Scientist: The target is a NUDIX family hydrolase from Mollicutes: MKIKQVVGIAFIENNKLLIVQSRNSSKTNSYTFIGGGVEEGETLVEAAKREVSEEIHSGFTIKDEELELVFEKTEQAASDPNLTISMHVFLAHKKINVPLIPNNEILIYHWYSMDEDYNVSNSIRDFLEYAKENNIIANDLKR

The starting nanobody, numbered sequentially along its chain, is: EVQLVESGGGLVQAGGSLRLSCVASGITVSDSYLAWYRQPPGNERDWVATIGKSHISYADSVKGRFTVSRDNAKNTLYLQMNSLEPEDTATYYCWDFVSSIWGQGTLVTVSS

Computed backbone of the complex, before any changes:
């Protein structure tokens, strides 16, 4: 049993989650968190900070104390029954104050509302259910 | 309408304590995901602490010195600040994630 550690960073503004489409996820027209795999020797927080700097404009950085670990889930990878994905989602406490400009790594940035018909990853669906249950985002337009 | 009103700020000597209050209307504090932020003079707004239904989180810089709590009967969020340092000088804001509403802020000045 192999375990792959993955971080996702949730930027939430005006009840919308920032979702992205990378070159790889564009092959299936799917959308994911800003984030990625934890590299050898990194902590979860170090990976989160690195992924933010790589995937948002190079001048945008985020500090340890601006990342709050709020959601974790472990699943078998759909493509490999012997691979377990351990997803760690951090809520970001810093607003994005730079333009979100497509680049070699990220083709699309989108502020996602749950009433939109986008092909988001299972981890985004699971996180958004958690966020609704915990009043991090509005639940079905109730608020 | 959601409305958040902070109070309790003031001038305090280093090593001292203050208790900030955030009185809410239009939301129920016990059910809300609420946070304290602070904005030092000339700087960006920094996260301080979050309180949700079942968990409380603190920024590393305030762990062990600050405590967030709430009084459901008064619909009020509190920030107890102990062992204050000059670096804690800032305007402190409360924040409700769902409504995306800030309070007006309360100024804390810590003198050395």
């Amino acid at each position: 049993m192999k375990i792959k550690q993955v971080v996702g960073i949730a930027f939430i503004e005006n009840n919308k989650l920032l979702i992205v489409q990378s070159r790889n996820s564009s092959k299936t027209n799917s959308y994911t968190f800003i984030g990625g795999g934890v590299e050898e020797g990194e902590t979860l927080v170090e990976a989160a900070k690195r992924e933010v700097s790589e995937e948002i404009h190079s001048g945008f950085t985020i500090k340890d104390e601006e990342l709050e670990l709020v959601f974790e889930k472990t699943e078998q990878a759909a493509s490999d029954p012997n691979l377990t994905i351990s997803m760690h989602v951090f809520l970001a406490h810093k607003k994005i104050n730079v333009p979100l400009i497509p680049n070699n790594e990220i083709l699309i940035y989108h502020w996602y509302s749950m009433d939109e018909d986008y092909n988001v990853s299972n981890s985004i669906r699971d996180f958004l259910e958690y966020a609704k249950e915990n009043n991090i985002i509005a639940n079905d337009l109730k608020r | 309408e959601v409305q958040l009103v902070e109070s309790g700020g003031g001038l305090v000597q280093a090593g001292g304590s203050l208790r900030l209050s955030c009185v809410a209307s239009g939301i129920t504090v016990s059910d809300s995901y609420l946070a304290w932020y602070r904005q030092p003079p000339g700087n960006e707004r920094d996260w301080v602490a979050t309180i949700g239904k079942s968990h409380i989180s603190y920024a590393d810089s305030v762990k062990g010195r600050f405590t967030v709590s709430r009084d459901n009967a008064k619909n009020t969020l509190y920030l107890q600040m102990n062992s204050l340092e000059p670096e804690d000088t800032a305007t402190y804001y409360c924040w409700d994630f769902v409504s995306s509403i800030w309070g007006q802020g309360t100024l804390v000045t810590v003198s050395s």

Colleague: Every structure and every effect on binding we discuss is a computational prediction, not a measurement.

Scientist: With alanine in place of Val98 in CDR3, does the binder hold onto the target as well as before?

Colleague: Yes, and it is predicted to hold better. Valine rests against the target's Asn135, Ile137 and Ala138. Alanine still touches Asn135, and its backbone gains a hydrogen bond to target Asn15, although binder Asp46 loses a salt bridge to target Lys63. A smaller side chain may let the backbone settle closer to these loops. This becomes the best design so far.

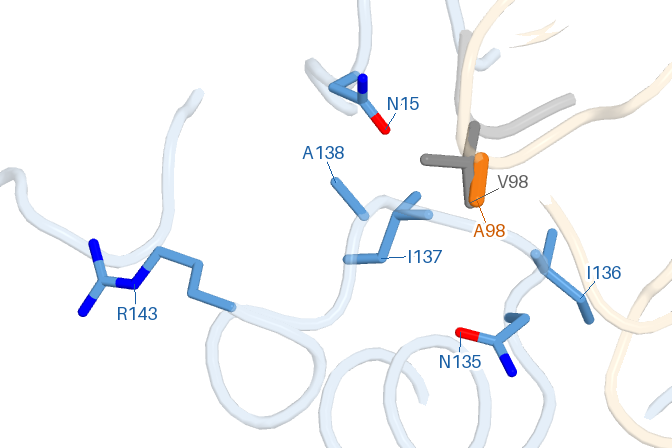
Alanine (orange) in place of Val98 (gray), with target residues including Asn15, Asn135 and Ala138 in blue. Each close-up shows one of several predicted models, with close polar atoms joined by dashes; the text follows the consensus of the predictions, so the two can differ.

Scientist: Is leucine in place of Tyr33, in CDR1, better, worse or the same?

Colleague: Far worse, by the prediction, so tyrosine stays. It hydrogen-bonds to target Glu68 and lies against Ile136. The leucine design cannot be placed reliably on the target, so there are no new contacts to explain the drop.

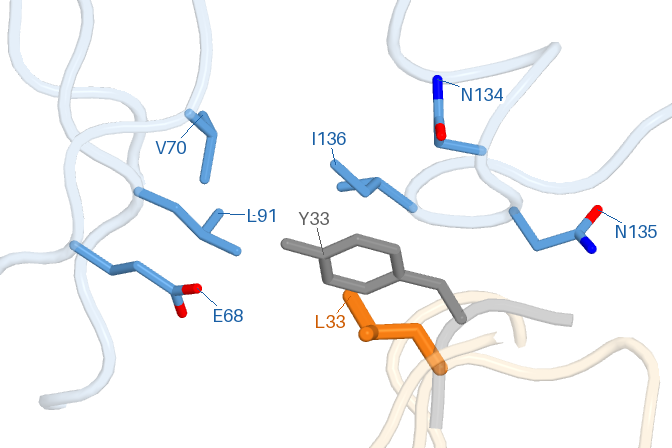
Leucine in place of Tyr33, with target Glu68, Val70, Leu91 and Ile136.

Scientist: Should I prioritize arginine in place of Ala98?

Colleague: No, predicted binding falls. Arginine hydrogen-bonds to target Asn135 through both backbone and side chain and touches Ala138, but alanine's bond to target Asn15 is gone. The added contacts apparently don't repay the cost of fitting a long, charged side chain here.

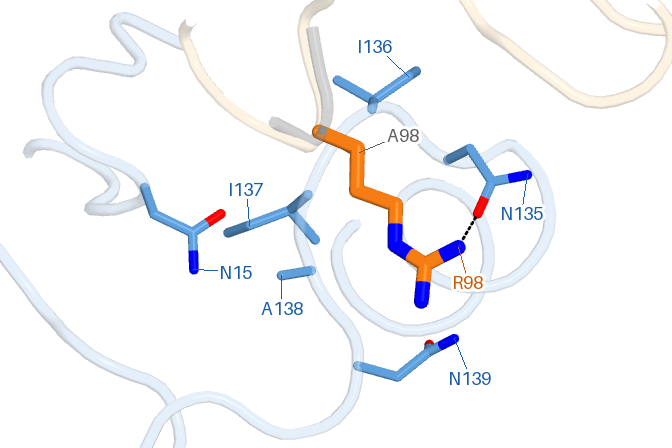
Arginine in place of Ala98, with target Asn15, Asn135 and Ala138.

Scientist: Does the binder hold on as well with aspartate in place of Ala98?

Colleague: No, it is expected to hold far less well. No trustworthy pose emerges to compare with alanine's contacts to target Asn15 and Asn135. A carboxylate may be costly to strip of water here, but that is a guess. Alanine stays.

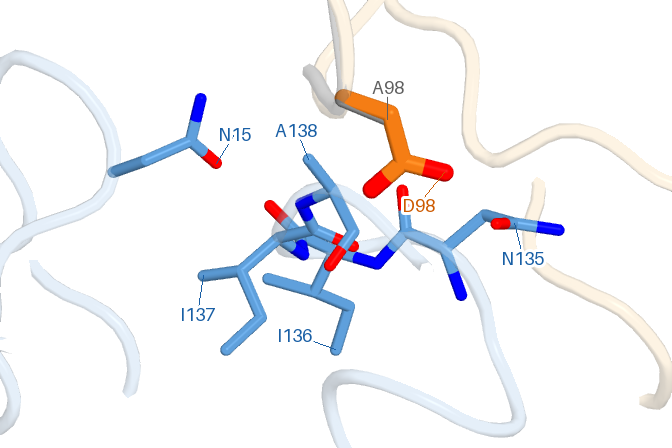
Aspartate in place of Ala98, laid onto the earlier design's pose, with target Asn15 and Asn135.

Scientist: How does serine in place of Phe97, in CDR3, compare with the best design so far?

Colleague: It is computed to be worse. Phenylalanine sits against the target's Leu91, His93 and Ile136. Serine reaches only Ile136, adding a hydrogen bond to its backbone, while binder Thr50 loses its bond to target Glu68. A small polar group seems a poor substitute for the ring's broad nonpolar surface.

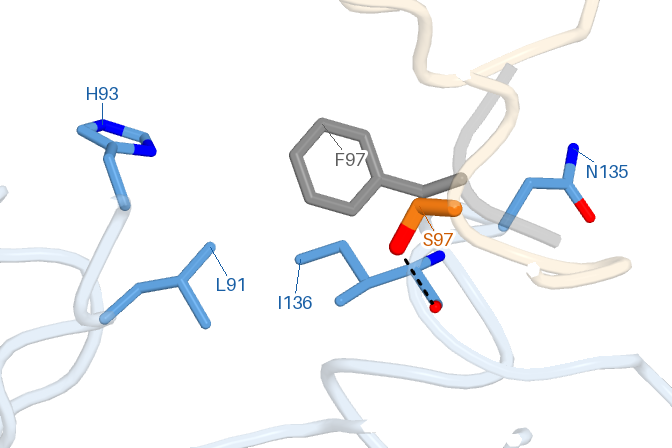
Serine in place of Phe97, with target Leu91, His93 and Ile136.

Scientist: Is alanine in place of Ser57, in CDR2, worth prioritizing?

Colleague: Not particularly; predicted binding is about the same, and serine stays. Alanine still touches target Glu68 but cannot make serine's hydrogen bond to it. That bond looks dispensable, perhaps because other binder side chains also serve this glutamate.

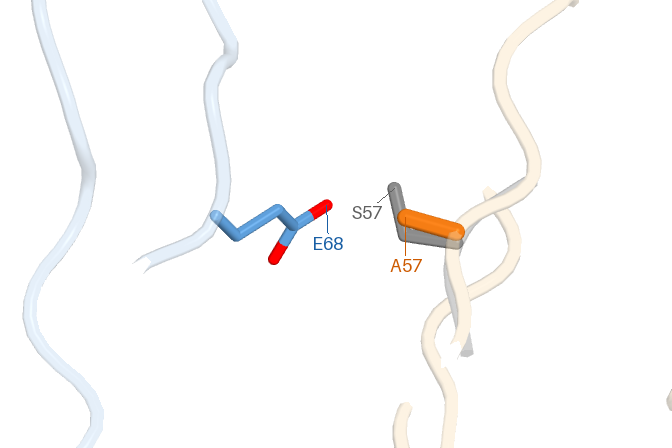
Alanine in place of Ser57, with target Glu68.

Scientist: With tryptophan in place of Tyr33, does the binder keep its hold?

Colleague: Yes, and the modelled hold improves. Tryptophan gives up the hydrogen bond to target Glu68 but keeps Ile136 and spreads onto Val70, Tyr130 and Asn134, spanning a strand and a helix. That wider packing probably outweighs both the lost bond and binder Phe97's lost contact with target His93. The edit is carried forward with Ala98.

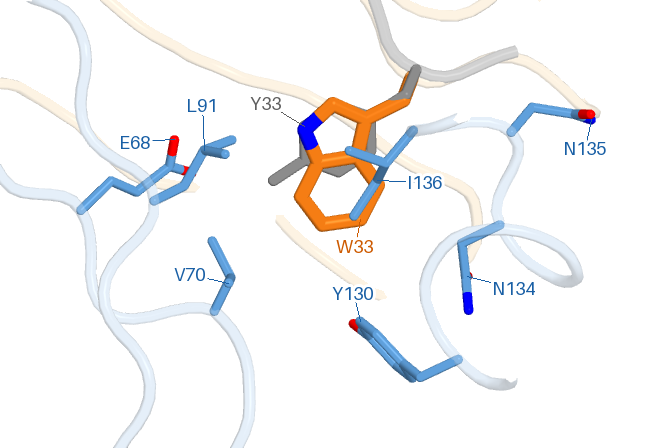
Tryptophan in place of Tyr33, with target Glu68, Val70, Tyr130, Asn134 and Ile136.

Scientist: Is glycine in place of Ala98 better, worse or the same?

Colleague: Far worse in the prediction. In the best design so far, Ala98 shares a backbone hydrogen bond with target Asn135 and also nestles against it. Glycine keeps the bond but loses the packing. Removing the methyl group may also loosen CDR3, so smaller helps only up to a point.

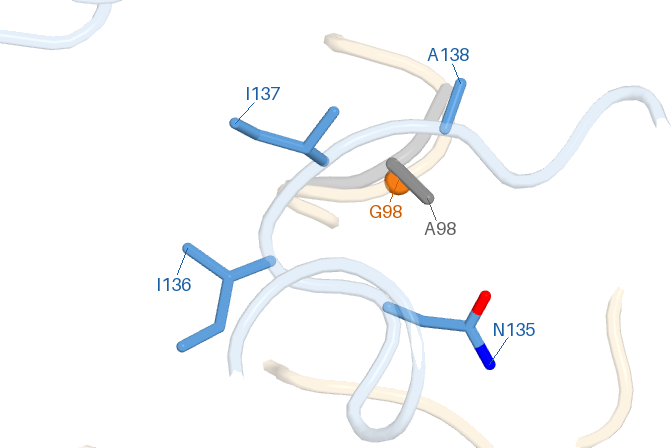
Glycine in place of Ala98, with target Asn135 through Ala138.

Scientist: Should I give priority to glutamine in place of Ser32, in CDR1?

Colleague: No, computed binding falls sharply. Serine only grazes target Asn134 and Asn135, and glutamine grazes Asn135, so the local contacts explain little. The harm may be indirect: binder Trp33 trades target Tyr130 for Leu91, and binder Trp47 comes away from target Glu68.

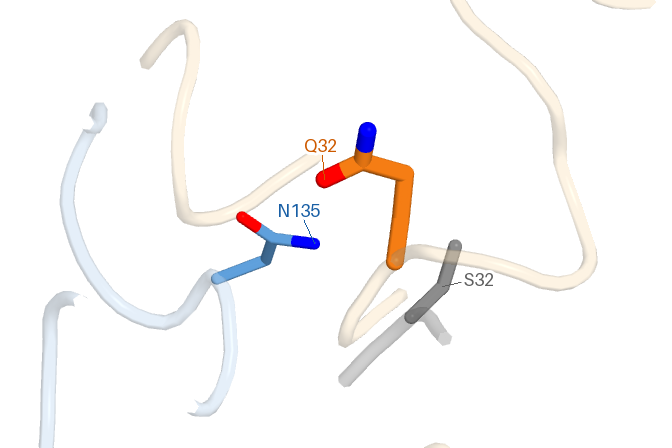
Glutamine in place of Ser32, with target Asn135.

Scientist: Does the design with phenylalanine in place of Ser57 hold on as well?

Colleague: No, its predicted hold is much weaker. Serine's hydrogen bond and packing with target Glu68 give way to a ring that merely brushes Glu68 and His93. Binder Trp33 also loses its packing against target Tyr130 and Asn134. Since alanine is tolerated here, bulk is a likelier cause than the missing bond.

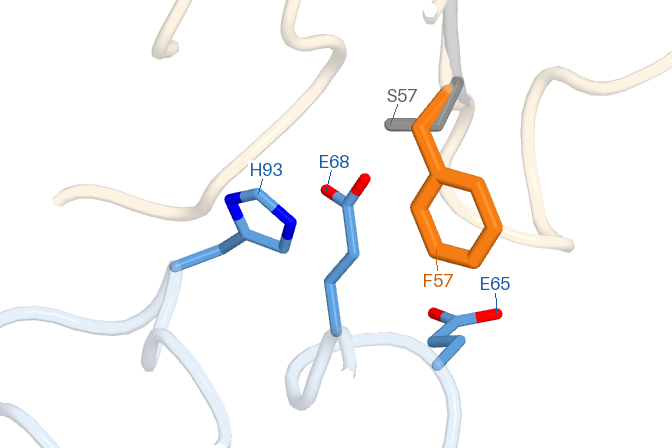
Phenylalanine in place of Ser57, with the old binder laid onto the new pose, beside target Glu65, Glu68 and His93.

Scientist: Where does leucine in place of Phe97 stand against the best design so far?

Colleague: It is predicted to be far worse. Leucine keeps target Ile136 but exchanges Leu91 for Ile12, and the binder shifts, taking its Trp33 off target Val70 and Tyr130. Being hydrophobic seems insufficient. Given that serine also does worse, the ring's size and shape probably help seat the binder.

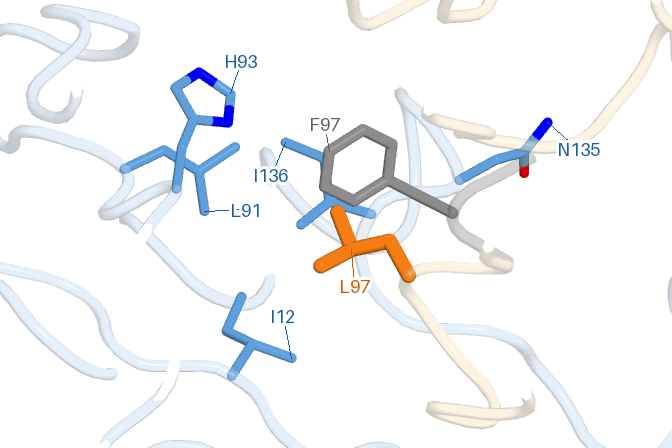
Leucine in place of Phe97, with target Ile12, Leu91, His93 and Ile136.

Scientist: When choosing binders to make, should I favor glutamine in place of Ser100, in CDR3?

Colleague: Yes, expected binding rises. Serine has no lasting contact with the target, whereas glutamine hydrogen-bonds to the backbone of target Asn14. Binder Ala59 also comes against target Glu65. The longer polar side chain plausibly bridges a gap that serine cannot. It joins Trp33 and Ala98 in the best design so far.

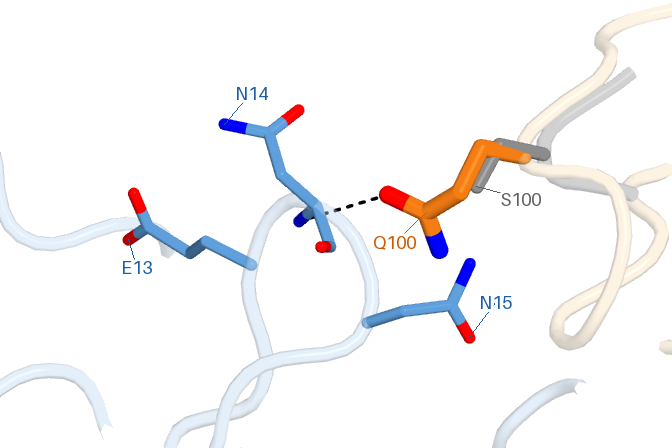
Glutamine in place of Ser100, with target Glu13, Asn14 and Asn15.

Scientist: With phenylalanine in place of Lys53, in CDR2, is the hold as good as before?

Colleague: No, it is modelled as far weaker. Lysine forms a salt bridge with Glu133, on a target helix, and a hydrogen bond to its backbone. Phenylalanine can do neither and simply leans on target Asn134. This spot appears to want a positively charged hydrogen-bond donor.

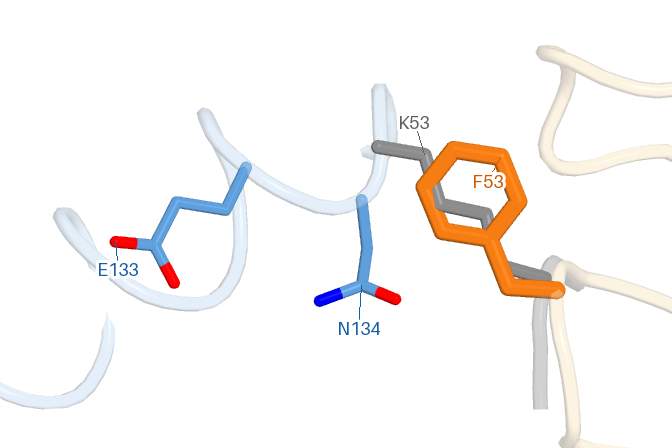
Phenylalanine in place of Lys53, with target Glu133 and Asn134.

Scientist: Is tyrosine in place of Ser32 better, worse or no different?

Colleague: Much worse, as computed. Tyrosine presses on target Asn135, which serine only skims, but binder Ala98 loses its backbone bond to that same residue. Binder Ser61 also loses its hydrogen bonding to target Glu65, and binder Asp46 and Asp60 approach the like charges of target Glu66 and Asp64. As with glutamine, a larger residue here seems to disturb contacts elsewhere.

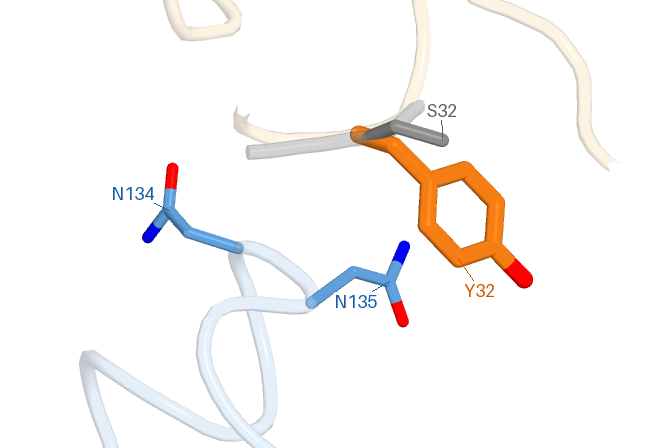
Tyrosine in place of Ser32, with target Asn134 and Asn135.

Scientist: Should lysine in place of Ser57 be a priority?

Colleague: No, predicted binding drops. Despite their opposite charges, lysine forms no salt bridge with target Glu68 and just lies against it, without serine's hydrogen bond. Binder Trp33 also loses target Tyr130. Again the likely limit is room for a large side chain.

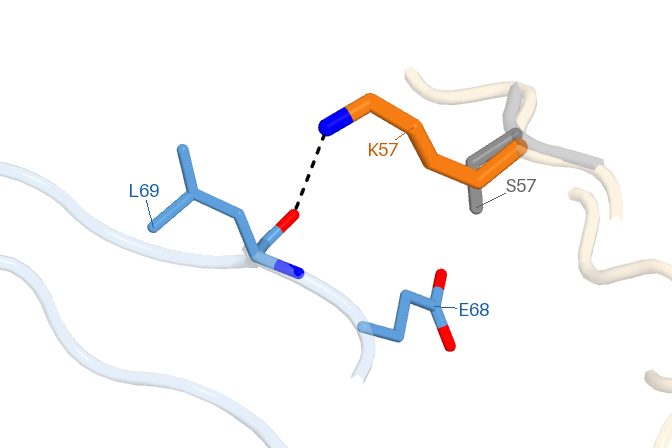
Lysine in place of Ser57, with target Glu68 and Leu69.

Scientist: Does asparagine in place of Ala98 preserve the binder's hold?

Colleague: No, it is expected to hold less well. Asparagine still touches target Asn135 and Ala138 and bonds to Asn135 through its side chain. But alanine's backbone bonds to target Asn15 and Asn135 disappear, as does binder Gln100's bond to target Asn14. The extra bulk may nudge CDR3 out of position.

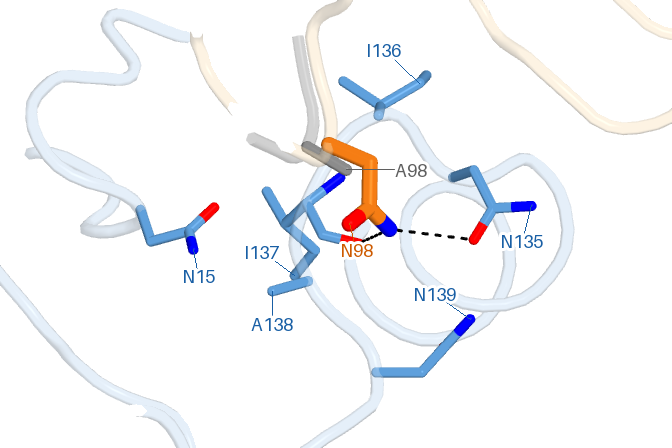
Asparagine in place of Ala98, with target Asn15, Asn135 and Ala138.

Scientist: How does histidine in place of Trp33 compare with the best design so far?

Colleague: The prediction is far worse, so tryptophan stays. Histidine retains target Ile136 but loses Val70, Tyr130 and Asn134, and binder Ala98 loses its bond to target Asn15. Together with the leucine and tyrosine results, this suggests that the site rewards a large aromatic surface.

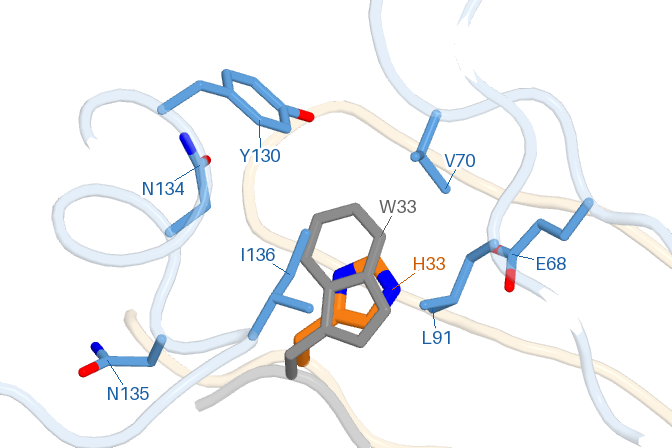
Histidine in place of Trp33, with target Val70, Tyr130, Asn134 and Ile136.

Scientist: Which design is best overall?

Colleague: The one with tryptophan in place of Tyr33, alanine in place of Val98 and glutamine in place of Ser100. It is predicted to bind far better than the start, with a confidently modelled interface. Its sequence is: EVQLVESGGGLVQAGGSLRLSCVASGITVSDSWLAWYRQPPGNERDWVATIGKSHISYADSVKGRFTVSRDNAKNTLYLQMNSLEPEDTATYYCWDFASQIWGQGTLVTVSS

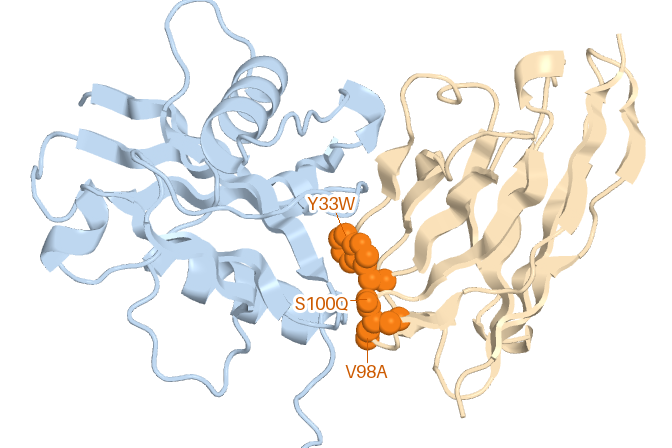
The final complex, with the target pale blue, the binder pale orange and its Trp33, Ala98 and Gln100 side chains as orange spheres.

Scientist: What does this target want from a binder?

Colleague: The predictions favor an aromatic core around target Ile136, with binder Trp33 reaching target Val70, Tyr130 and Asn134, and binder Phe97 covering target Leu91 and His93. Around it, they favor alanine at binder position 98, whose backbone bonds to target Asn15 and Asn135, glutamine at 100 to reach target Asn14, and lysine at 53 to pair with target Glu133.

Binder Thr50, His55 and Ser57 hydrogen-bond to target Glu68, though alanine does about as well at 57. The framework contributes too, with Tyr37 and Trp47 on target His93 and Ser61 on target Glu65, but no edit tests those positions.

The predictions argue against smaller side chains at binder positions 33 and 97, larger ones at 32 and 57, a nonpolar ring at 53, and either glycine or added bulk at 98. They favor a new contact when it leaves the aromatic core and the CDR3 backbone well seated.